Fitting a nanobody to a PLAT domain-containing protein

The strands and loops of this site present a mixture of oily, polar and charged groups. A binder must displace the water around them and offer suitable partners in return. The target is a PLAT domain-containing protein from Rhodospirillales. All structures and binding effects described here are computed, and none has been measured.

Target sequence: MGKNMFKKILIGMVCLMLFSSSGSASGKFLLNDYSLAVEELSSDGIYKTYSFSYNGSSIGEITSIDLSVRKIQRDKKDNFYFVFAATTGGSGCSEVILVISVTDGQYNLSPSIYFCGGLENAEYIENLDGLYLDGADRSDQKIHYYVNNIGKVKASETEFVENPFF

Starting nanobody: QVQLQESGGGLVQAGGSLRLSCAVSGSTFTFDLMGWYRQAPGKQREFVASINIFGVPSYRDSVKGRFTISRDNAKNTVYLQMNSLKPEDTAVYYCNADTIPLGIRGRFYNYWGQGTQVTVSS

Here is the predicted structure of the unmutated complex.
Amino acid sequence: MGKNMFKKILIGMVCLMLFSSSGSASGKFLLNDYSLAVEELSSDGIYKTYSFSYNGSSIGEITSIDLSVRKIQRDKKDNFYFVFAATTGGSGCSEVILVISVTDGQYNLSPSIYFCGGLENAEYIENLDGLYLDGADRSDQKIHYYVNNIGKVKASETEFVENPFF
Amino acid sequence: QVQLQESGGGLVQAGGSLRLSCAVSGSTFTFDLMGWYRQAPGKQREFVASINIFGVPSYRDSVKGRFTISRDNAKNTVYLQMNSLKPEDTAVYYCNADTIPLGIRGRFYNYWGQGTQVTVSS
């Protein structure tokens, strides 16, 4: 009879209000008629293996020290953007960012995006039609990434003021 | 087997230049982050420079403006151009490469080379 009621309450609705649980990436995110799920499968020492599935079908696994959700964004066109942060350990980088977008019922995976000084901001910008990621390199210099709705990435040392793919 | 092979080290006078190379063999993927670390005798290994898959570099403050990192993804190779070398740059330089491949059974992979000696005489 434990206190596991919170873990059982995720149901088949649009979960924008249910995304308030912080820190943990595990869960099921209901997106209109679609679902994205993240599930911790196993642990091996300090590493944990996380499984990603879309509409019940596996789309990949990741092994990292931790995985958290930094942002979930729905745009006016019913595209969804999920910003996951993986902690890799070691002295290399503090965070690796994984973006999953869902457009027209199809998921898209970005390349891994390294923020060795940490992710500072993840913001959807409607007039750029994409997700803007801002953070720092190992020397605390600013770096900016744009991730479009199909997971393509551009990097810049300055802020994006227009869609870099047009 | 994934192997990282450094080359280009050697002995150089202060103020001189060297270009290090690190070639990756045995990999079916392009690494997300590649870089260089160095270790002088009796000291901890320290970060020198890194470059991500998008070509964005990062540098230790003491080498900014003197060192330039670059990569060639087609050759799976990373380079370190070292200019205006100082005696305090003397160390063994190690290549490092990291990846977390997505969409497949992904795991954090971290690989190191065996190192190449750089000696800067005054």
């Amino acid at each position: 009879m434990g206190k596991n009621m919170f873990k059982k309450i995720l149901i088949g609705m649009v979960c924008l209000m249910l995304f308030s649980s912080s820190g943990s990436a595990s869960g099921k995110f209901l997106l209109n008629d679609y679902s994205l799920a993240v599930e911790e499968l196993s642990s091996d020492g300090i590493y944990k293996t996380y499984s990603f599935s879309y509409n019940g079908s596996s789309i990949g696994e990741i092994t990292s020290i931790d995985l958290s959700v930094r942002k979930i964004q729905r745009d006016k066109k019913d595209n969804f953007y999920f910003v996951f942060a993986a902690t890799t350990g070691g002295s290399g980088c503090s965070e690796v960012i994984l973006v999953i977008s869902v457009t027209d019922g199809q998921y898209n995976l970005s390349p891994s995006i390294y923020f060795c000084g940490g992710l500072e901001n993840a913001e959807y910008i409607e007039n750029l039609d994409g997700l803007y990621l801002d953070g720092a390199d190992r020397s605390d210099q600013k770096i900016h990434y744009y991730v479009n709705n199909i997971g393509k990435v551009k990097a810049s040392e300055t802020e994006f003021v227009e869609n870099p793919f047009f | 087997q994934v192997q990282l092979q450094e080359s280009g080290g050697g002995l150089v006078q202060a103020g001189g230049s060297l270009r290090l190379s690190c070639a990756v063999s045995g990999s079916t993927f392009t690494f997300d982050l590649m870089g260089w670390y160095r270790q002088a005798p009796g000291k901890q290994r320290e970060f020198v420079a890194s470059i991500n898959i998008f070509g964005v570099p990062s540098y230790r403050d003491s080498v900014k403006g003197r060192f330039t990192i670059s990569r060639d993804n087609a050759k799976n190779t990373v380079y370190l151009q070292m200019n205006s070398l100082k005696p305090e740059d003397t160390a063994v330089y190690y290549c490092n490469a990291d990846t977390i491949p997505l969409g497949i059974r992904g795991r954090f992979y971290n690989y190191w080379g065996q190192g190449t000696q750089v000696t800067v005489s005054s």

Numbering runs sequentially along each chain, without an antibody scheme. Mutations are always in the nanobody, whose binding loops are CDR1, CDR2 and CDR3. Each mutant is built on and compared with the working design, the best so far.

What happens when CDR3 takes Asp98 to Glu and Ile100 to Leu? Result: The mutant is a better predicted binder and becomes the working design. The starting nanobody has no reliable placement on the target. Now Glu98 hydrogen-bonds to target Ser91, including its backbone, while Leu100 rests against target Val96 and forms a backbone hydrogen bond to Ser112. Longer reach at 98 and different branching at 100 may both help.

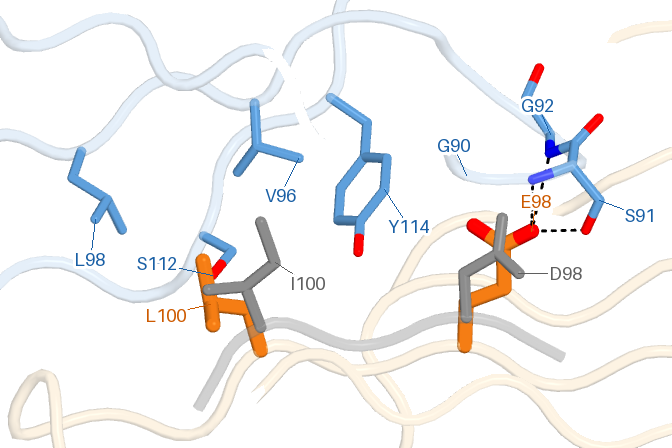
Asp98 to Glu and Ile100 to Leu near target Ser91, Val96 and Ser112, with old side chains gray, new ones orange and target residues blue. Dashes in these pictures mark polar contacts in a single prediction; some don't hold up in repeat predictions, and the text doesn't count them.

How do Glu98 to Ser, Ile104 to Lys and Gly106 to Asn affect CDR3? Result: They make a far poorer predicted binder, with no dependable pose. Serine may be too short to replace glutamate's bonds to target Ser91. However, Ile104 has a backbone bond to target Glu61 and Gly106 grazes that residue, so any of the mutations could contribute.

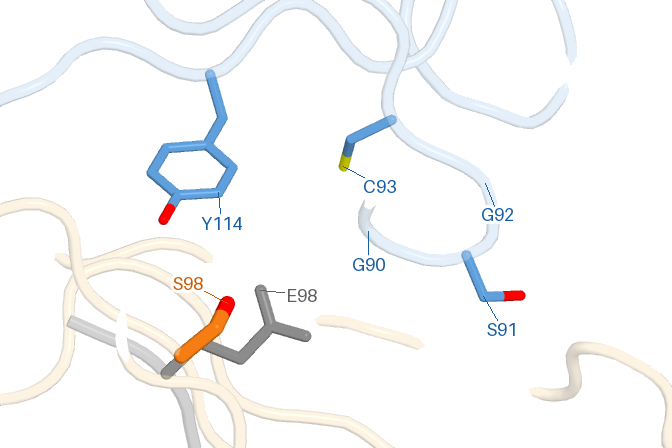
Glu98 to Ser near target Gly90, Ser91 and Tyr114.

What about Leu33 to Met in CDR1, with Gly103 to Thr and Asn110 to Ser in CDR3? Result: Predicted binding is about the same, so the working design stays. Methionine, also nonpolar, takes over leucine's contact with target Tyr114. Thr103 makes a backbone bond with target Glu61 where glycine only brushes the surface, while Ser110 loses asparagine's bond to target Ser91. Gain and loss may cancel.

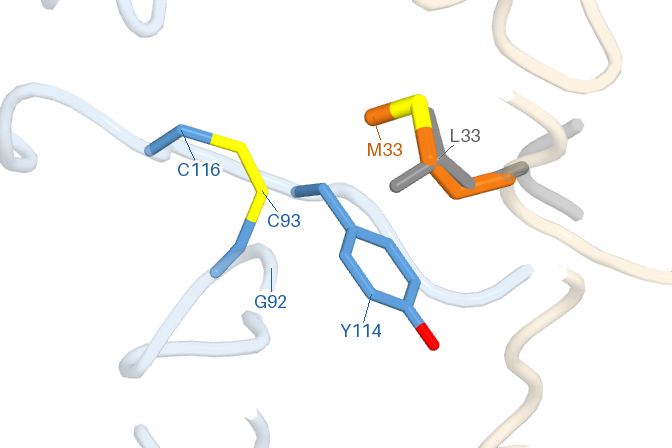
Leu33 to Met beside target Cys93 and Tyr114.

What follows from Asp32 to Asn in CDR1, Phe54 to Pro in CDR2 and Asn110 to Ser? Result: This is a far poorer predicted binder, and its position is uncertain. In the working design, Asp32 lies against target Tyr114, Asn110 bonds to target Ser91, and Phe54 covers target Pro111, Tyr145, Val153 and Ala155. Losing that broad ring is a plausible cause, though it is not tested alone.

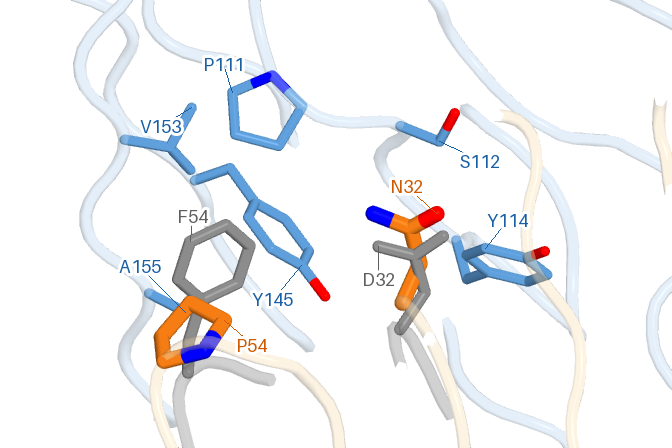
Phe54 to Pro and Asp32 to Asn near target Pro111, Tyr114, Tyr145 and Val153.

What does Leu33 to His do by itself? Result: A poorer predicted binder emerges, without a trustworthy pose. Leucine lies against target Tyr114. Since methionine preserves that contact, the rigid, more polar histidine ring probably suits the spot less well than a flexible oily chain.

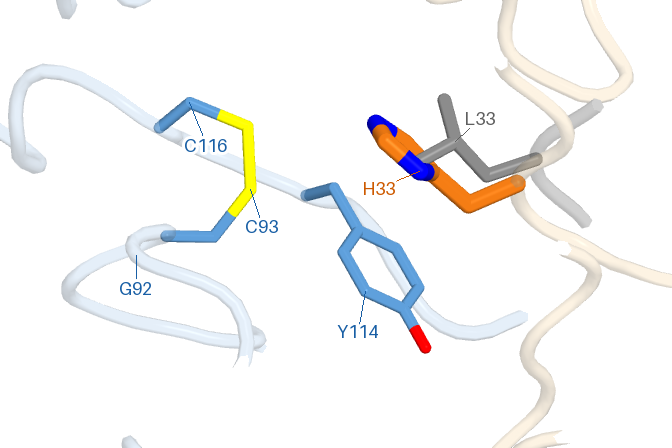
Leu33 to His beside target Cys93 and Tyr114.

How does the design respond to Asp32 to Met, Phe54 to Gly and Leu100 to Arg? Result: It becomes a far poorer predicted binder with no settled placement. Asp32's contact with target Tyr114 is put at risk, glycine removes the ring covering the target's Tyr145 patch, and arginine brings charge where leucine meets oily target Val96. Their separate costs are unknown.

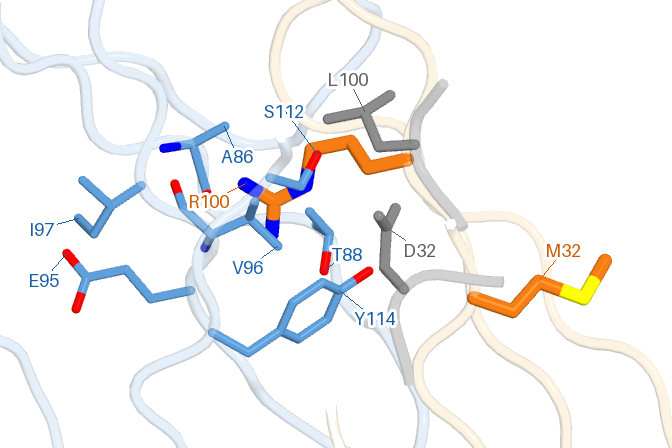
Leu100 to Arg and Asp32 to Met, laid onto the earlier design's pose near target Thr88, Val96 and Tyr114.

What comes of Glu98 to Tyr together with Leu100 to Asn? Result: The pair gives a far poorer predicted binder that cannot be placed reliably. A bulky ring replaces the carboxylate bonded to target Ser91, and a polar amide replaces the leucine against target Val96. Either could disrupt the fit.

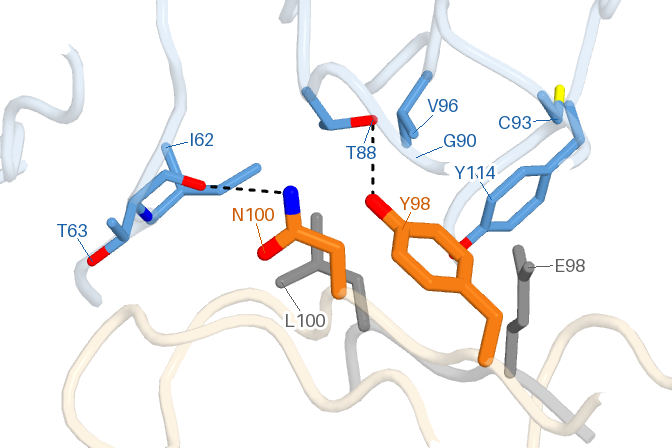
Leu100 to Asn and Glu98 to Tyr near target Thr88, Gly90 and Val96.

And Glu98 to Gln with Ile104 to Phe? Result: The mutant is a poorer predicted binder, and its pose is unresolved. Glutamine has glutamate's length without its charge, which may weaken bonding to target Ser91. Phenylalanine also adds bulk where the backbone at 104 meets target Glu61, so the role of charge remains unproven.

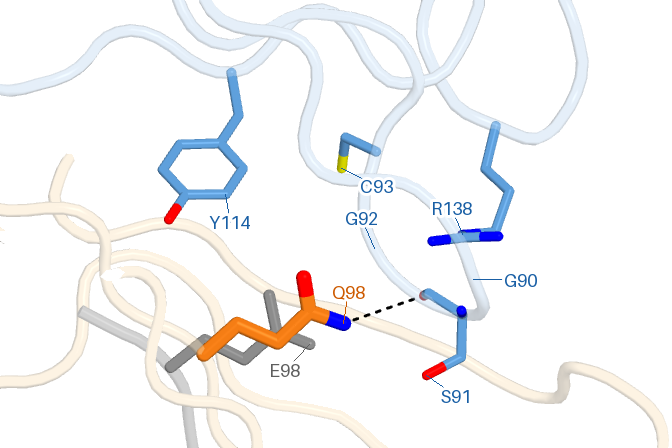
Glu98 to Gln near target Ser91, Tyr114 and Arg138.

What is the effect of Leu33 to Ile, Val56 to Phe in CDR2 and Gly106 to Leu? Result: Together they yield a far poorer predicted binder, lacking a credible pose. The original residues meet target Tyr114, Ile143 and, faintly, Glu61, respectively. Altered branching or added bulk might crowd these places, but no single cause stands out.

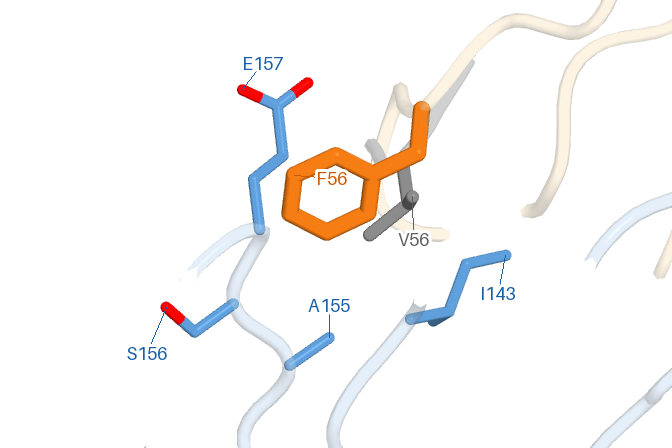
Val56 to Phe near target Ile143 and Ala155.

Does Ile104 to Leu make a difference? Result: Predicted binding hardly changes, and isoleucine stays. The backbone bond with target Glu61 gives way to a glancing contact, suggesting that this particular bond is dispensable.

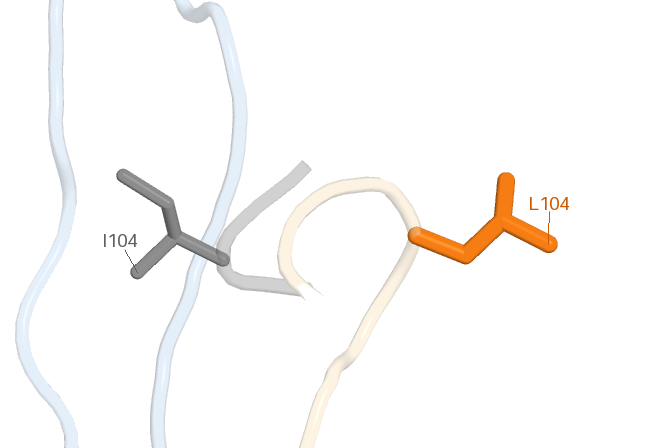
Ile104 to Leu, with the old binder laid onto the new pose and no target residue near enough to draw.

What happens with Asn52 to Asp in CDR2? Result: This mutant is a far better predicted binder and is carried forward. Both side chains hydrogen-bond to target Tyr145, but a carboxylate may be the stronger acceptor for a tyrosine hydroxyl. Nearby, the nanobody's Val56 shifts from target Ile143 to Tyr145, and its Phe54 leaves target Ala155. The contacts alone do not explain the size of the gain.

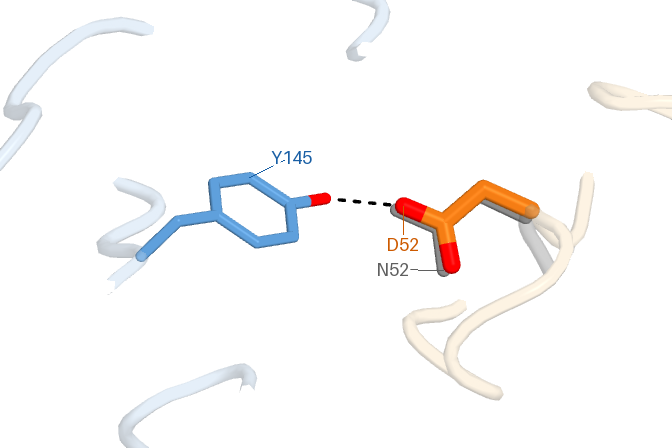
Asn52 to Asp beside target Tyr145.

How does Asn110 to Asp fare? Result: It is a poorer predicted binder. Asparagine now only skims target Gly90 and Ser91, whereas aspartate hydrogen-bonds to Ser91. The nanobody's Leu33 and Trp112 also gain contact with target Cys93 and Ser91, respectively. These gains leave the decline unexplained, although a second negative charge near the nanobody's Glu98 could be costly.

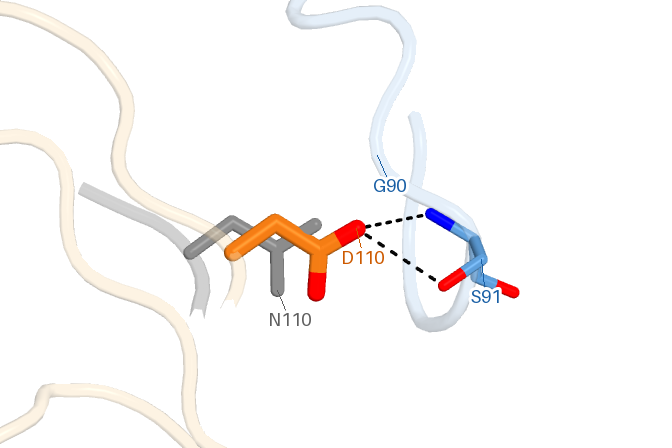
Asn110 to Asp near target Gly90 and Ser91.

What does Gly103 to Ala change? Result: The two are comparable predicted binders, and glycine is retained. In the current pose, either residue makes a backbone-to-backbone bond with target Glu61. As with threonine earlier, a small side chain seems to be accommodated.

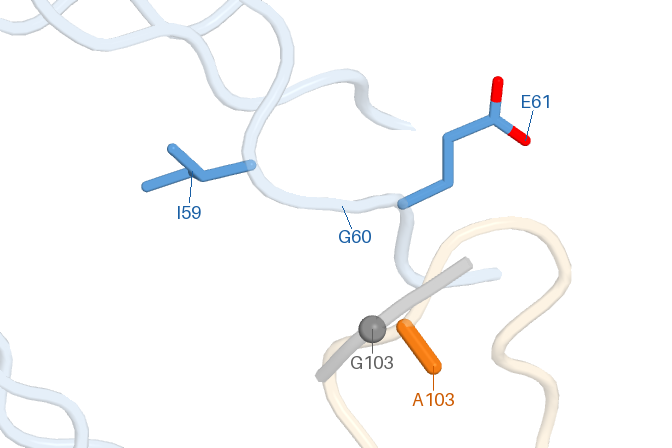
Gly103 to Ala beside target Ile59, Gly60 and Glu61.

What do Thr99 to Lys, Pro101 to Lys and Leu102 to Phe do in CDR3? Result: They produce a better predicted binder, which becomes the working design. Like their predecessors, the lysines only graze the target, at Tyr114 for 99 and Glu61 and Ile62 for 101. Phe102 keeps leucine's contacts with target Phe52, Gly60, Ile62, Leu98 and Leu109, exchanging Glu61 for Ile59. The nanobody's Glu98 gains contact with target Gly90, while its Tyr37 loses a bond to target Arg138. The ring may fill this oily patch more fully, but the lysines could also contribute.

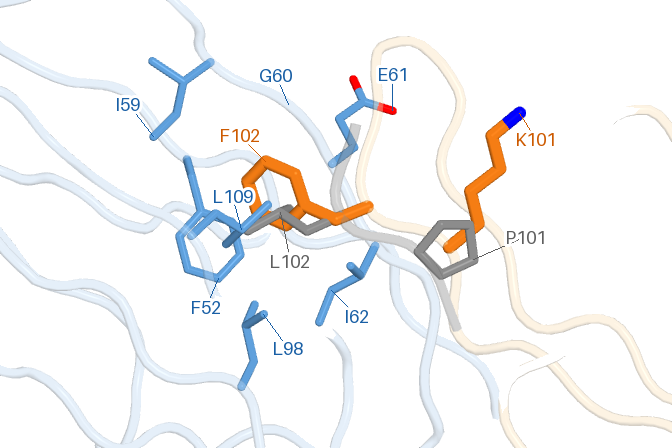
Leu102 to Phe and Pro101 to Lys near target Phe52, Ile59, Glu61, Ile62 and Leu109.

What about Asp52 to Thr, Ile104 to Val and Phe108 to Tyr? Result: The combination is a poorer predicted binder. Thr52 loses the bond to target Tyr145, and position 104 still just brushes target Glu61. In CDR3, Tyr108 keeps phenylalanine's contacts with target Thr88 and Gly90, adding Tyr47 and a bond to Gly90's backbone. The nanobody's Tyr37 regains target Arg138, but its Glu98 leaves Gly90. Given the earlier gain from Asp52, its removal probably outweighs the additions.

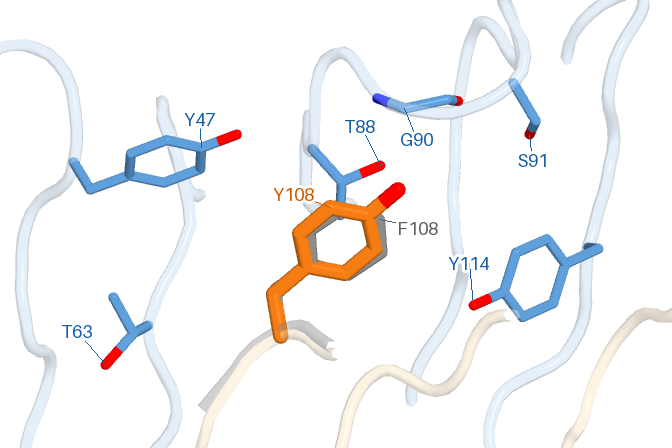
Phe108 to Tyr near target Tyr47, Thr88 and Gly90.

What does Leu100 to Asn do alone? Result: The mutant is a far poorer predicted binder. Leucine here touches target Ile62, Thr88 and Val96, with backbone bonds to Ser112 and Tyr114. Asparagine keeps Ile62 and Ser112 and bonds to Thr63's backbone, but loses the rest. The nanobody's Phe102 also slips from target Ile62 toward Glu61. New contacts from its Tyr37 and Phe108 do not compensate, suggesting that this spot needs a well-fitted nonpolar side chain.

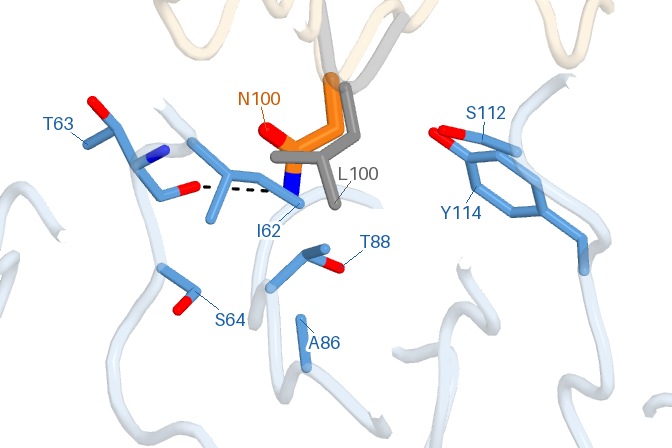
Leu100 to Asn near target Ile62, Thr63, Thr88 and Ser112.

The best design carries Asn52 to Asp, Asp98 to Glu, Thr99 to Lys, Ile100 to Leu, Pro101 to Lys and Leu102 to Phe. It is a far better predicted binder than the start, with a confidently modelled interface.

Final nanobody: QVQLQESGGGLVQAGGSLRLSCAVSGSTFTFDLMGWYRQAPGKQREFVASIDIFGVPSYRDSVKGRFTISRDNAKNTVYLQMNSLKPEDTAVYYCNAEKLKFGIRGRFYNYWGQGTQVTVSS

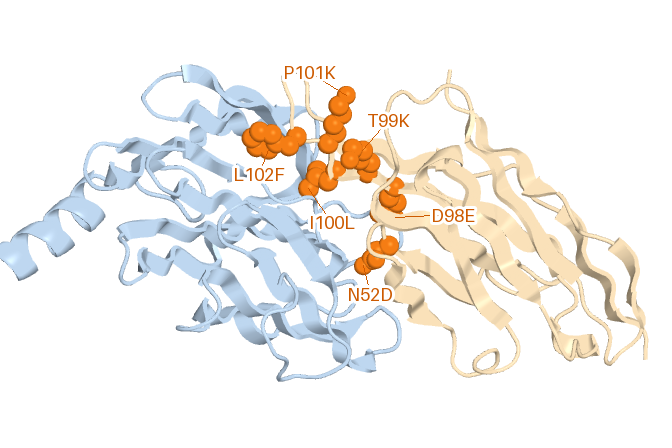
The final complex, with the target pale blue, the binder pale orange and side chains that differ from the start as orange spheres.

The predictions favor nonpolar anchors combined with well-placed carboxylates. Single mutations support Leu100 against target Ile62, Thr88 and Val96, Asp52 at target Tyr145, and Leu33 against target Tyr114. Combined mutations support, less directly, Glu98 at target Ser91, Phe54 on the target's Pro111 and Tyr145 patch, and Phe102 on its Phe52 and Leu109 patch. CDR3 backbone bonds to target Glu61, Thr63, Ser112 and Tyr114 accompany these anchors, and nanobody positions 103 and 104 tolerate modest changes. The predictions disfavor polar replacements at 100, histidine at 33, aspartate at 110 and, tentatively, losing the ring at 54 or the carboxylate at 98.